# Editing a nanobody against a DUF5615 domain-containing protein

The target is a DUF5615 domain-containing protein from Cyanobacteriota.

Target sequence: MSAIRLYIDEDSMDKDLIRALRARNVDVITVLETETEGQLDEEQLNLATSQNRVLYSHNIADFCQLHTEFIAEGKTHAGIALLSQDYSIGEQLRAILGLIATKTAEEMQNQLEFLSKYLRNG

Starting nanobody (numbered sequentially, not by an antibody scheme): QVQLQESGGGLVQAGGSLRLSCAASGTTSNIVATGWYRQAPGKEREFVAAILRGGLTYYADSVKGRFTISRDNAKNTVYLQMNSLKPEDTAVYYCAVYSKGEPPHSSSEYWGQGTQVTVSS

Predicted complex (target, then binder):
């Protein structure tokens, strides 16, 4: 059972979020750190998967579509975590920490998660 | 562009049922996912259910077994069948549609104005 490690896609990078995650000892990388800027969403998902990282993205429609295609084609990935950019950085941090606290890296294999579920107060 | 119209909300006794509808119009061919969210007064918005273009469905733990999301492609309408309603299900329910954008643009997100569901004891 392994802790979730993250890959944050190009369109979802935020310096304050990344700093806050790393302050909490979350293992996170970004597209800039991999020198893969400008890659298609599938290429980012495959890169995250090759590193056993769950992909975090604000691009809900794109990754919902990509996940659907992967399942239909029998392809695999290390997990996709989605949250709207309309949530504050604090809310994004809490949602991500909620996922990490409740799921393992193994449980995320081939899974898509809507992280707003971790923002519920009840 | 996509326009959404929610309907089906109202007042119902605990244990009752309602069916919410989210009718989409406009350029609906790029819709890849539709979700339902709810927000009670003073609470954060929470996820309820989603259906992807391929038919995969997702549910919040609090509604599994009681709520069913479905889609009628001919009417461009997504439904949320809510059974065994409880007072804690009282909220404004929002439909959200996630659409692929035209290249080179990323995806787009559209929200309805919400429909009130009130469950009395």
């Amino acid at each position: 059972m392994s802790a979730i490690r993250l890959y944050i896609d190009e369109d979802s990078m935020d310096k304050d979020l990344i700093r806050a995650l790393r302050a909490r000892n979350v293992d996170v990388i970004t597209v800039l750190e991999t020198e893969t800027e400008g890659q298609l969403d599938e290429e980012q998902l495959n890169l995250a998967t090759s590193q056993n990282r769950v992909l975090y993205s604000h691009n809900i429609a794109d990754f919902c579509q990509l996940h659907t295609e992967f399942i239909a084609e029998g392809k695999t990935h290390a997990g996709i975590a989605l949250l709207s950019q309309d949530y504050s950085i604090g809310e994004q941090l809490r949602a991500i920490l909620g996922l990490i606290a409740t799921k393992t890296a193994e449980e995320m294999q081939n899974q898509l998660e809507f992280l707003s579920k971790y923002l519920r107060n009840g | 562009q996509v326009q959404l119209q929610e309907s089906g909300g109202g007042l119902v006794q605990a244990g009752g049922s309602l069916r919410l509808s989210c009718a989409a119009s406009g350029t609906t061919s790029n819709i890849v996912a539709t979700g339902w969210y709810r927000q009670a007064p003073g609470k954060e918005r929470e996820f309820v259910a989603a259906i992807l273009r391929g038919g995969l469905t997702y549910y919040a733990d609090s509604v599994k077994g009681r709520f069913t999301i479905s889609r009628d492609n001919a009417k461009n309408t997504v439904y949320l069948q809510m059974n065994s309603l409880k007072p804690e299900d009282t909220a404004v329910y929002y439909c959200a549609v996630y659409s692929k954008g035209e290249p080179p643009h990323s995806s787009s997100e559209y929200w309805g104005q919400g429909t009130q569901v009130t469950v009395s004891s």

Every structure and binding effect described here is computed, not measured.

## H105→R + E109→D

Problem: In the binder's CDR3, H105 has no lasting contact, while E109 hydrogen-bonds to target S84 near the like-charged D86. What does H105→R + E109→D do?

Solution: The mutant is predicted to bind far worse, and the starting design remains the parent sequence. No reliable pose emerges. The shorter aspartate may fail to reach S84, but either edit could be responsible.

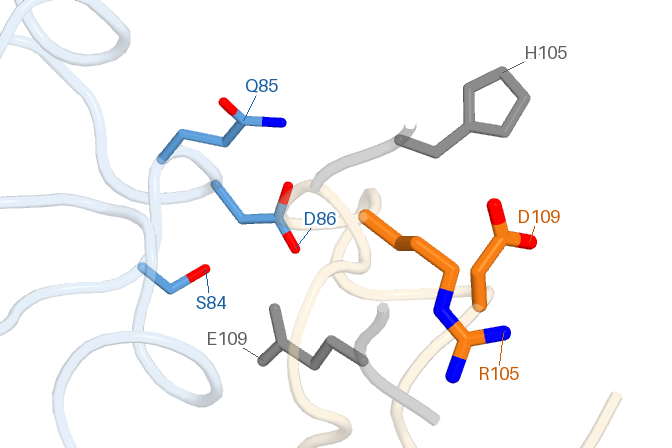
H105→R + E109→D overlaid on the parent's pose near target S84, Q85 and D86, with old side chains gray, new ones orange and target residues blue. Each close-up shows one of several predicted models, with close polar atoms joined by dashes; a bond that most other predictions lack is treated as absent in the text.

## L52→V + S107→K

Problem: Binder L52, in CDR2, rests against target C64, and S107, in CDR3, only grazes N59 through D62. How does L52→V + S107→K fare?

Solution: The pair is predicted to be tolerated, with no real gain, and is not kept. V52 still meets C64, while K107 finds no regular partner. New backbone hydrogen bonds from the framework to target Y87 and S116 bring no net benefit.

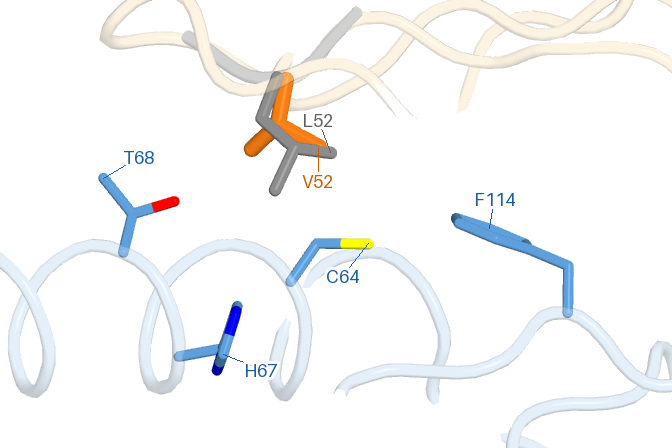
L52→V beside target C64, H67, T68 and F114.

## L56→I + Y98→R

Problem: Binder L56, in CDR2, brushes target H67 and I71, and Y98, in CDR3, lies against I60 and A61. What follows from L56→I + Y98→R?

Solution: The calculation strongly disfavors the mutant, which cannot be placed with confidence and is dropped. Trading a ring for a charge beside nonpolar residues is a plausible cause, though untested alone.

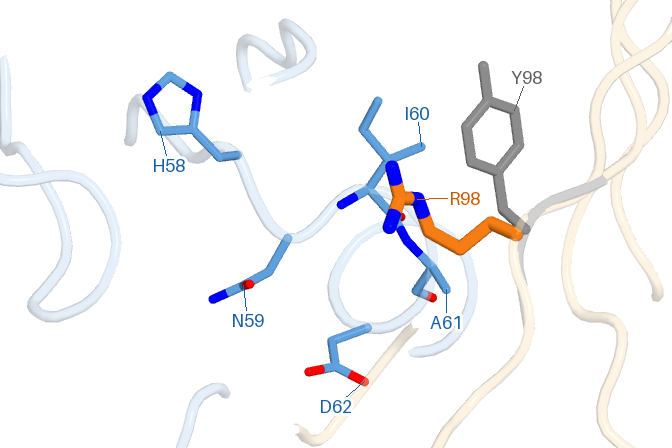
Y98→R overlaid on the parent's pose near target I60, A61 and D62.

## L52→F

Problem: Binder L52 touches target C64. What happens with the larger, aromatic side chain of L52→F?

Solution: The edit is predicted to be severely damaging and is discarded. There is no dependable pose to inspect, but the rigid ring may be too bulky for this spot.

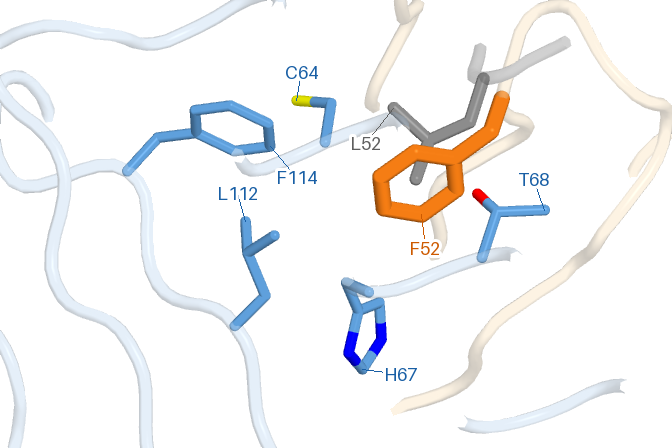
L52→F near target C64, H67, T68 and F114.

## R53→P + L56→Y

Problem: In the binder's CDR2, R53 skims target Q65, and L56 skims H67 and I71. What does R53→P + L56→Y change?

Solution: This mutant is predicted to bind better and becomes the parent sequence. P53 settles against target C64 and Q65, and Y56 against T68 and I71. Elsewhere, binder E44 forms a salt bridge with target R120, and binder H105 reaches D11. Both rings seem to turn glancing contact with a target helix into real packing, though their shares cannot be separated.

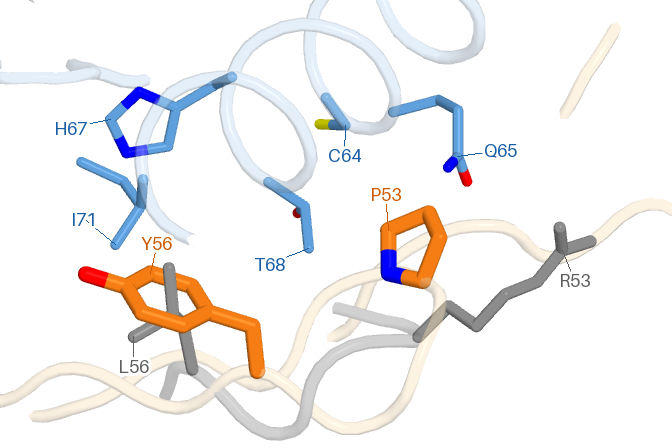
R53→P + L56→Y along target C64, Q65, H67, T68 and I71.

## L52→F

Problem: Binder L52 now contacts both C64 and F114 of the target. How does L52→F fare in this setting?

Solution: It is far inferior by the score, so leucine stays. F52 keeps C64 but loses F114. Binder P53 also parts from C64, and Y56 from I71, suggesting that the ring crowds its neighbors away from the helix.

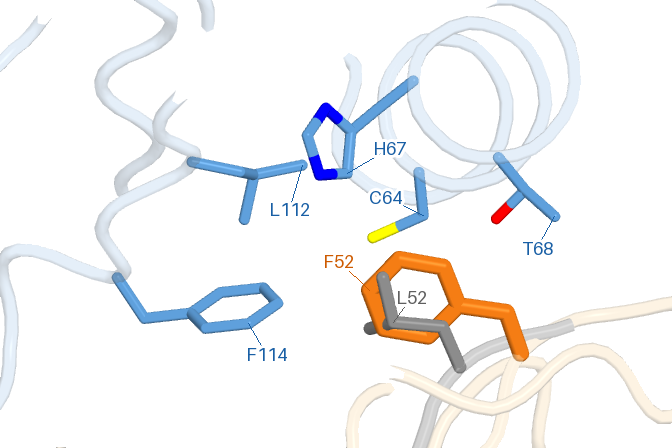
L52→F among target C64, H67, T68, L112 and F114.

## S107→T

Problem: In the current parent, binder S107 lies against target I60 and hydrogen-bonds with H58, S84 and Q85, largely through backbone atoms. What is the effect of S107→T?

Solution: The edit is expected to hurt and is not retained. The pose shifts, with T107 bonding instead to target N59 and the backbone of I60 and A61, while binder Y98 loses its contact with F114. The added methyl group probably does not fit where serine sits.

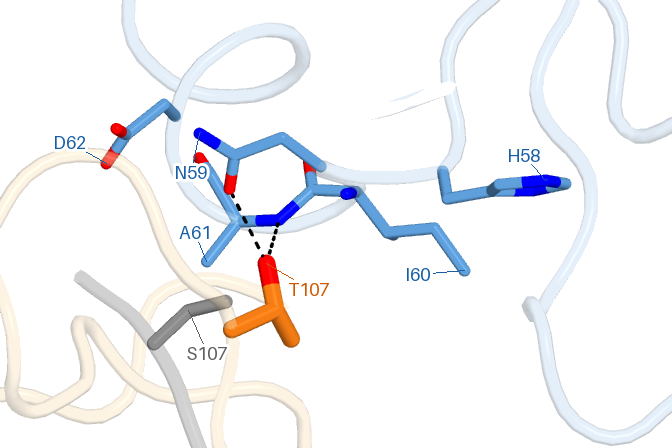
S107→T near target H58 through D62, with the old binder overlaid on the new pose.

## H105→R

Problem: Binder H105 now touches and hydrogen-bonds to target D11. What does H105→R do by itself?

Solution: It is predicted to bind far better and is carried forward. R105 lies against target D11 and N59 and forms salt bridges with D11, D41 and D62. Its long reach and broad, positively charged tip likely suit this acidic cluster better than a short, mostly neutral histidine. The first mutant's result therefore probably reflects E109→D or the different parent.

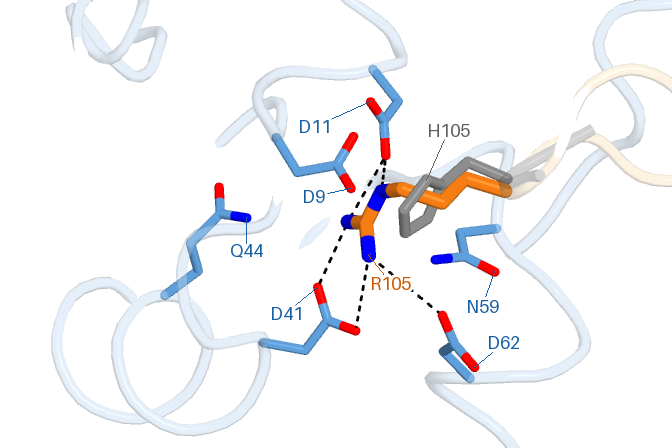
H105→R among target D9, D11, D41, N59 and D62.

## Y56→L + E109→D

Problem: Binder Y56 covers target T68 and I71. Binder E109 fits against I60, S84 and Y87, hydrogen-bonding to Y87, S116 and the S84 backbone. What comes of Y56→L + E109→D?

Solution: The pair is strongly disfavored by the calculation and is set aside. The nanobody adopts a different pose, where L56 only brushes target Y87 and S116 and D109 has no stable partner. Shortening both side chains may remove anchors that set the orientation.

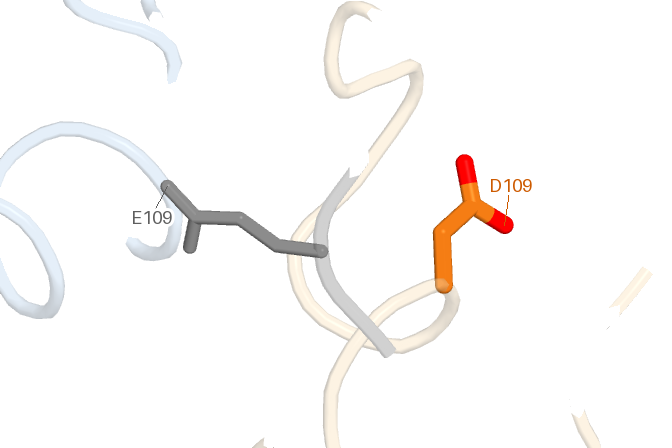
E109→D with the old binder overlaid on the new pose and no target residue near enough to draw.

## Y98→F + S108→K

Problem: In the binder's CDR3, Y98 rests on target I60 and F114, and S108 makes only faint contact with S84 and D86. How does Y98→F + S108→K compare?

Solution: The combination is predicted to be advantageous and becomes the parent sequence. F98 keeps the same nonpolar partners, and K108 forms a salt bridge with target D86. Binder V32 also gains C64, and W111 gains K117. The charge pair is an appealing explanation, but shedding the hydroxyl on a greasy surface could contribute too.

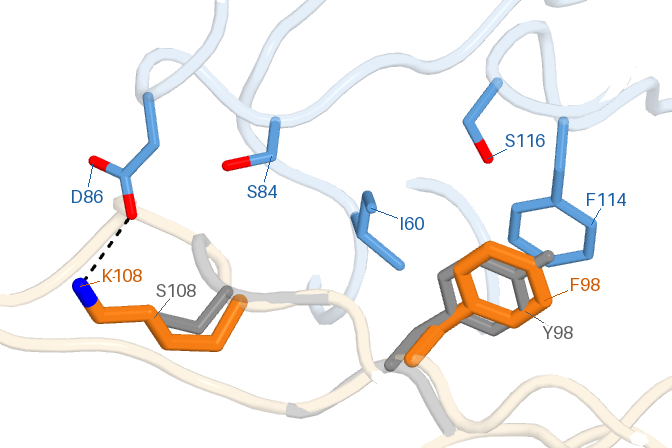
Y98→F + S108→K near target I60, S84, D86 and F114.

## F98→V + R105→K

Problem: Binder F98 spans target I60 and F114, while R105 pairs with D11, D41 and D62. What results from F98→V + R105→K?

Solution: The mutant is predicted to bind much worse, leaving the parent unchanged. V98 retains I60 but not F114. K105 pairs with target E10 and D11, giving up D41 and D62. Either loss could matter, and positive charge alone evidently does not reproduce arginine's contacts.

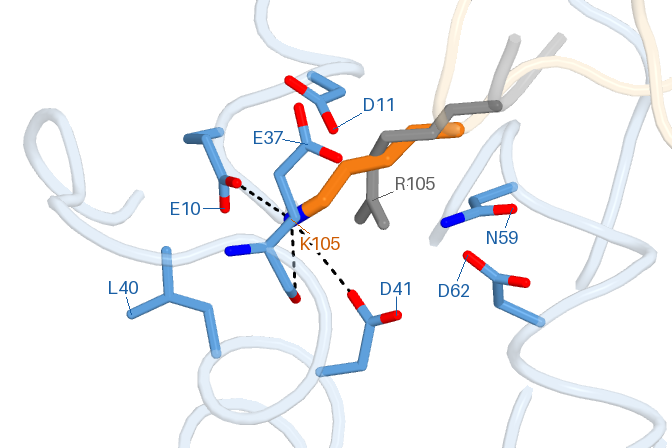
R105→K among target E10, D11, D41, N59 and D62.

## Y56→L + F98→I

Problem: Binder Y56 lies along target H67, T68 and I71, and F98 meets I60 and F114. What does the aliphatic pair Y56→L + F98→I do?

Solution: It is expected to hurt considerably and is not adopted. L56 reaches only T68, I98 reaches only I60, and binder Y58 loses its hydrogen bond to the target L112 backbone. The smaller side chains appear to cover too little surface, despite being hydrophobic.

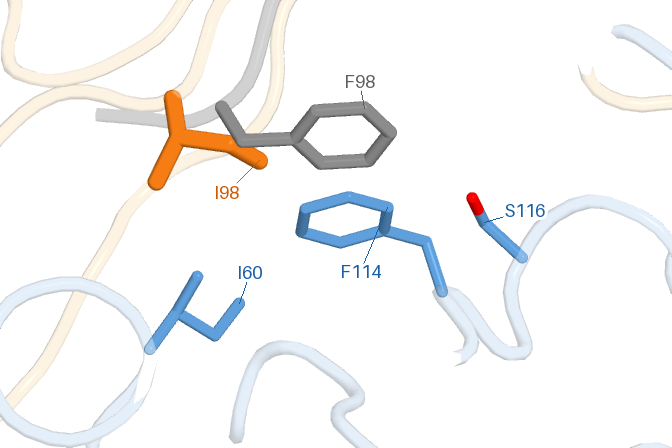
F98→I beside target I60, F114 and S116.

## Y56→N + E109→P

Problem: Binder Y56 contacts target H67, T68 and I71, and E109 hydrogen-bonds to S84, Y87 and S116. How does Y56→N + E109→P turn out?

Solution: Far inferior by the score, this mutant yields no trustworthy pose and is dropped. Asparagine lacks tyrosine's broad face, and proline cannot make glutamate's side-chain hydrogen bonds, so either may be at fault.

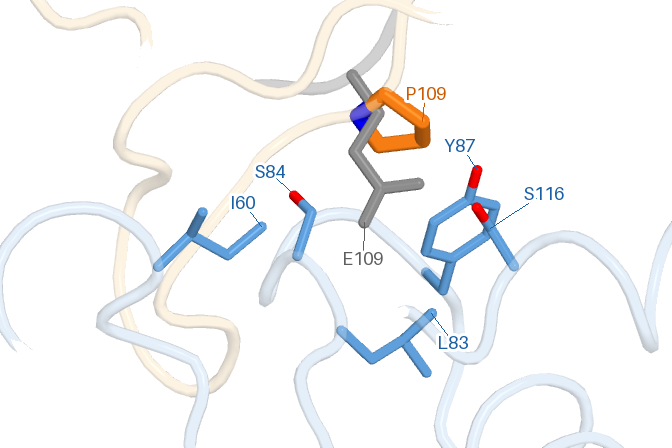
E109→P overlaid on the parent's pose near target I60, S84, Y87 and S116.

## F98→Y + K108→R

Problem: Binder F98 sits against target I60 and F114, and K108 pairs with D86. What is the effect of F98→Y + K108→R?

Solution: The calculation disfavors the pair, so F98 and K108 stay. Both new residues keep the same partners, which leaves the result unexplained locally. Small displacements may be involved, since binder S107 loses packing with S84, E109 with I60, and W111 with K117.

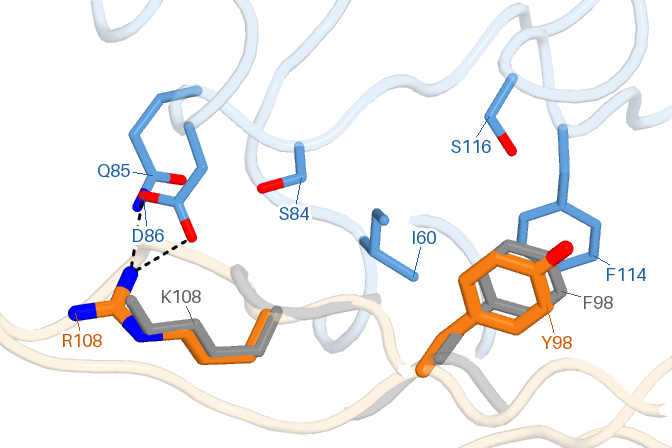
F98→Y + K108→R near target I60, S84, D86 and F114.

## P53→G

Problem: Binder P53 leans on target C64. What happens when P53→G removes its ring?

Solution: The edit is predicted to be neutral, and the parent keeps proline. G53 makes no consistent contact, and binder V32 slips off C64. These contacts seem dispensable, hinting that the earlier CDR2 gain owes more to Y56 or to removing R53.

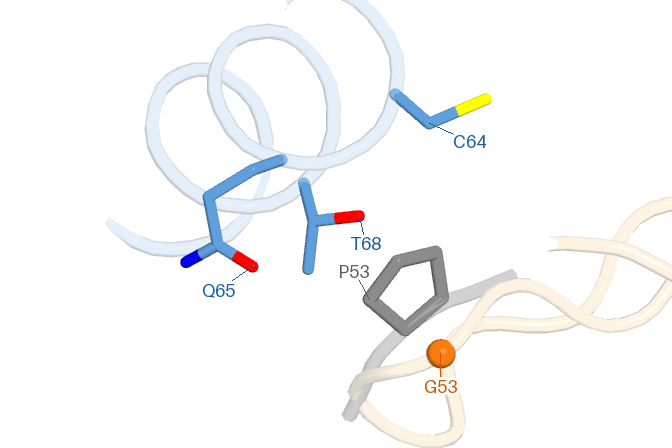
P53→G beside target C64, Q65 and T68.

## A33→I + S106→D

Problem: Binder A33, in CDR1, touches target F114, while S106, in CDR3, grazes H58 and Q85. What does A33→I + S106→D bring?

Solution: The mutant is predicted to be highly damaging and is discarded. I33 meets C64 instead of F114, D106 contacts Q85, and binder R105 loses its packing against D11. Isoleucine may crowd a tight spot, or the added negative charge may disturb R105 at the acidic cluster.

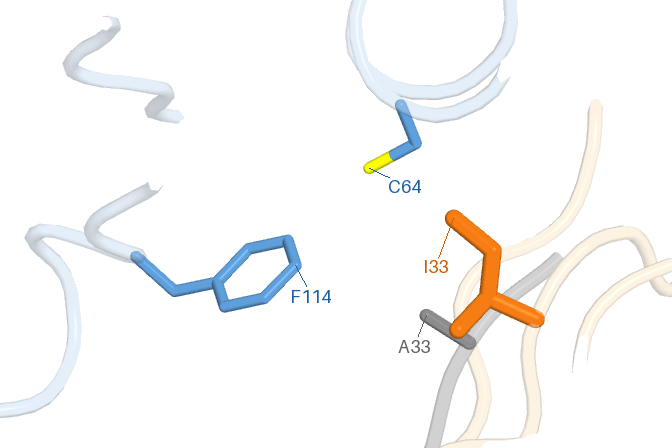
A33→I near target C64 and F114.

## Y56→A + R105→Y

Problem: Binder Y56 covers target H67, T68 and I71, and R105 engages D11, D41 and D62. How does Y56→A + R105→Y fare?

Solution: Predicted binding is far worse, with no credible pose, and the parent stands. Alanine offers little packing surface and tyrosine no positive charge, so separate anchors probably weaken together.

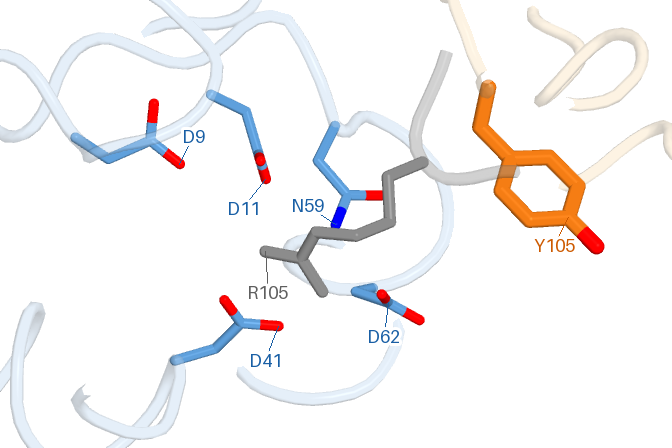
R105→Y overlaid on the parent's pose near target D11, D41, N59 and D62.

## L52→Q + P53→A

Problem: Binder L52 contacts target F114, and P53 contacts C64. What follows from L52→Q + P53→A?

Solution: The pair is expected to hurt greatly and is not kept. Q52 leaves F114, touching C64 and hydrogen-bonding to T68, while A53 has no lasting partner. Binder Y58 also loses its bond to the L112 backbone. Since glycine is tolerated at 53, the polar glutamine is the likelier cause.

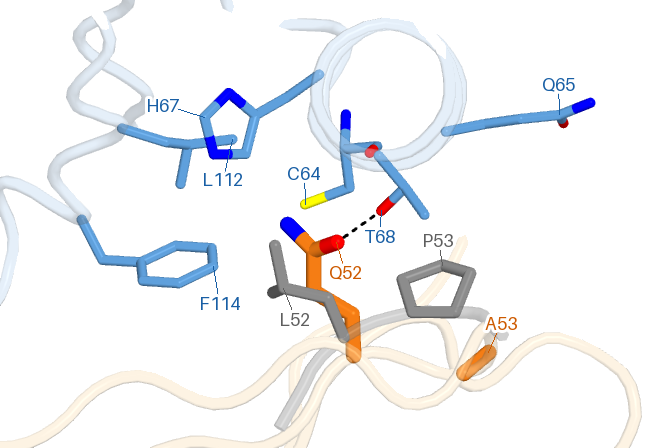
L52→Q + P53→A near target C64, T68, L112 and F114.

## What the target wants from a binder

The best design carries R53→P + L56→Y + Y98→F + H105→R + S108→K. It is predicted to bind far better than the start, with a confidently modelled interface.

Final sequence: QVQLQESGGGLVQAGGSLRLSCAASGTTSNIVATGWYRQAPGKEREFVAAILPGGYTYYADSVKGRFTISRDNAKNTVYLQMNSLKPEDTAVYYCAVFSKGEPPRSSKEYWGQGTQVTVSS

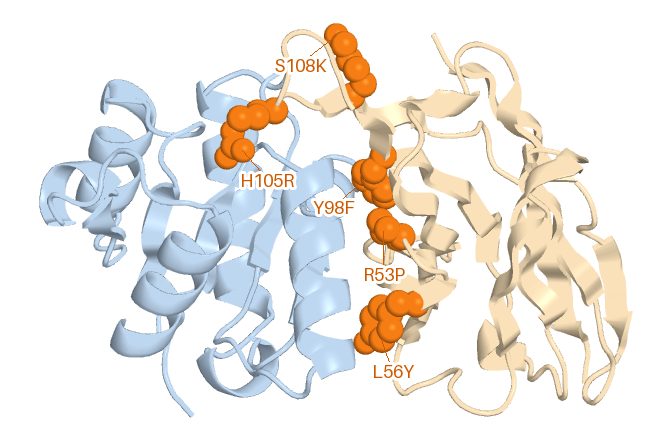
The final complex, with the target pale blue, the binder pale orange and side chains that differ from the start as orange spheres.

The predictions favor positive charge where CDR3 meets the target's acids. Arginine at binder position 105, facing D11, D41 and D62, is the clearest single gain. Lysine at 108 pairs with D86, though its benefit is never isolated.

They also favor aromatic rings on the nonpolar surfaces: tyrosine at binder position 56 along target H67, T68 and I71, and phenylalanine at 98 across I60 and F114. Position 52 suits a medium aliphatic side chain such as leucine, and alanine at 33 fits beside F114. Position 53 accepts proline or glycine.

Among the polar contacts, the predictions favor a small serine at binder position 107, bonded to the target's backbone, and a full-length glutamate at 109, reaching S84, Y87 and S116.

The edits to avoid on their own evidence are phenylalanine at 52 and threonine at 107. Tested only in pairs, but also disfavored, are smaller residues in place of the rings at 56 and 98, replacements for R105 or E109, glutamine at 52, and isoleucine at 33 combined with aspartate at 106.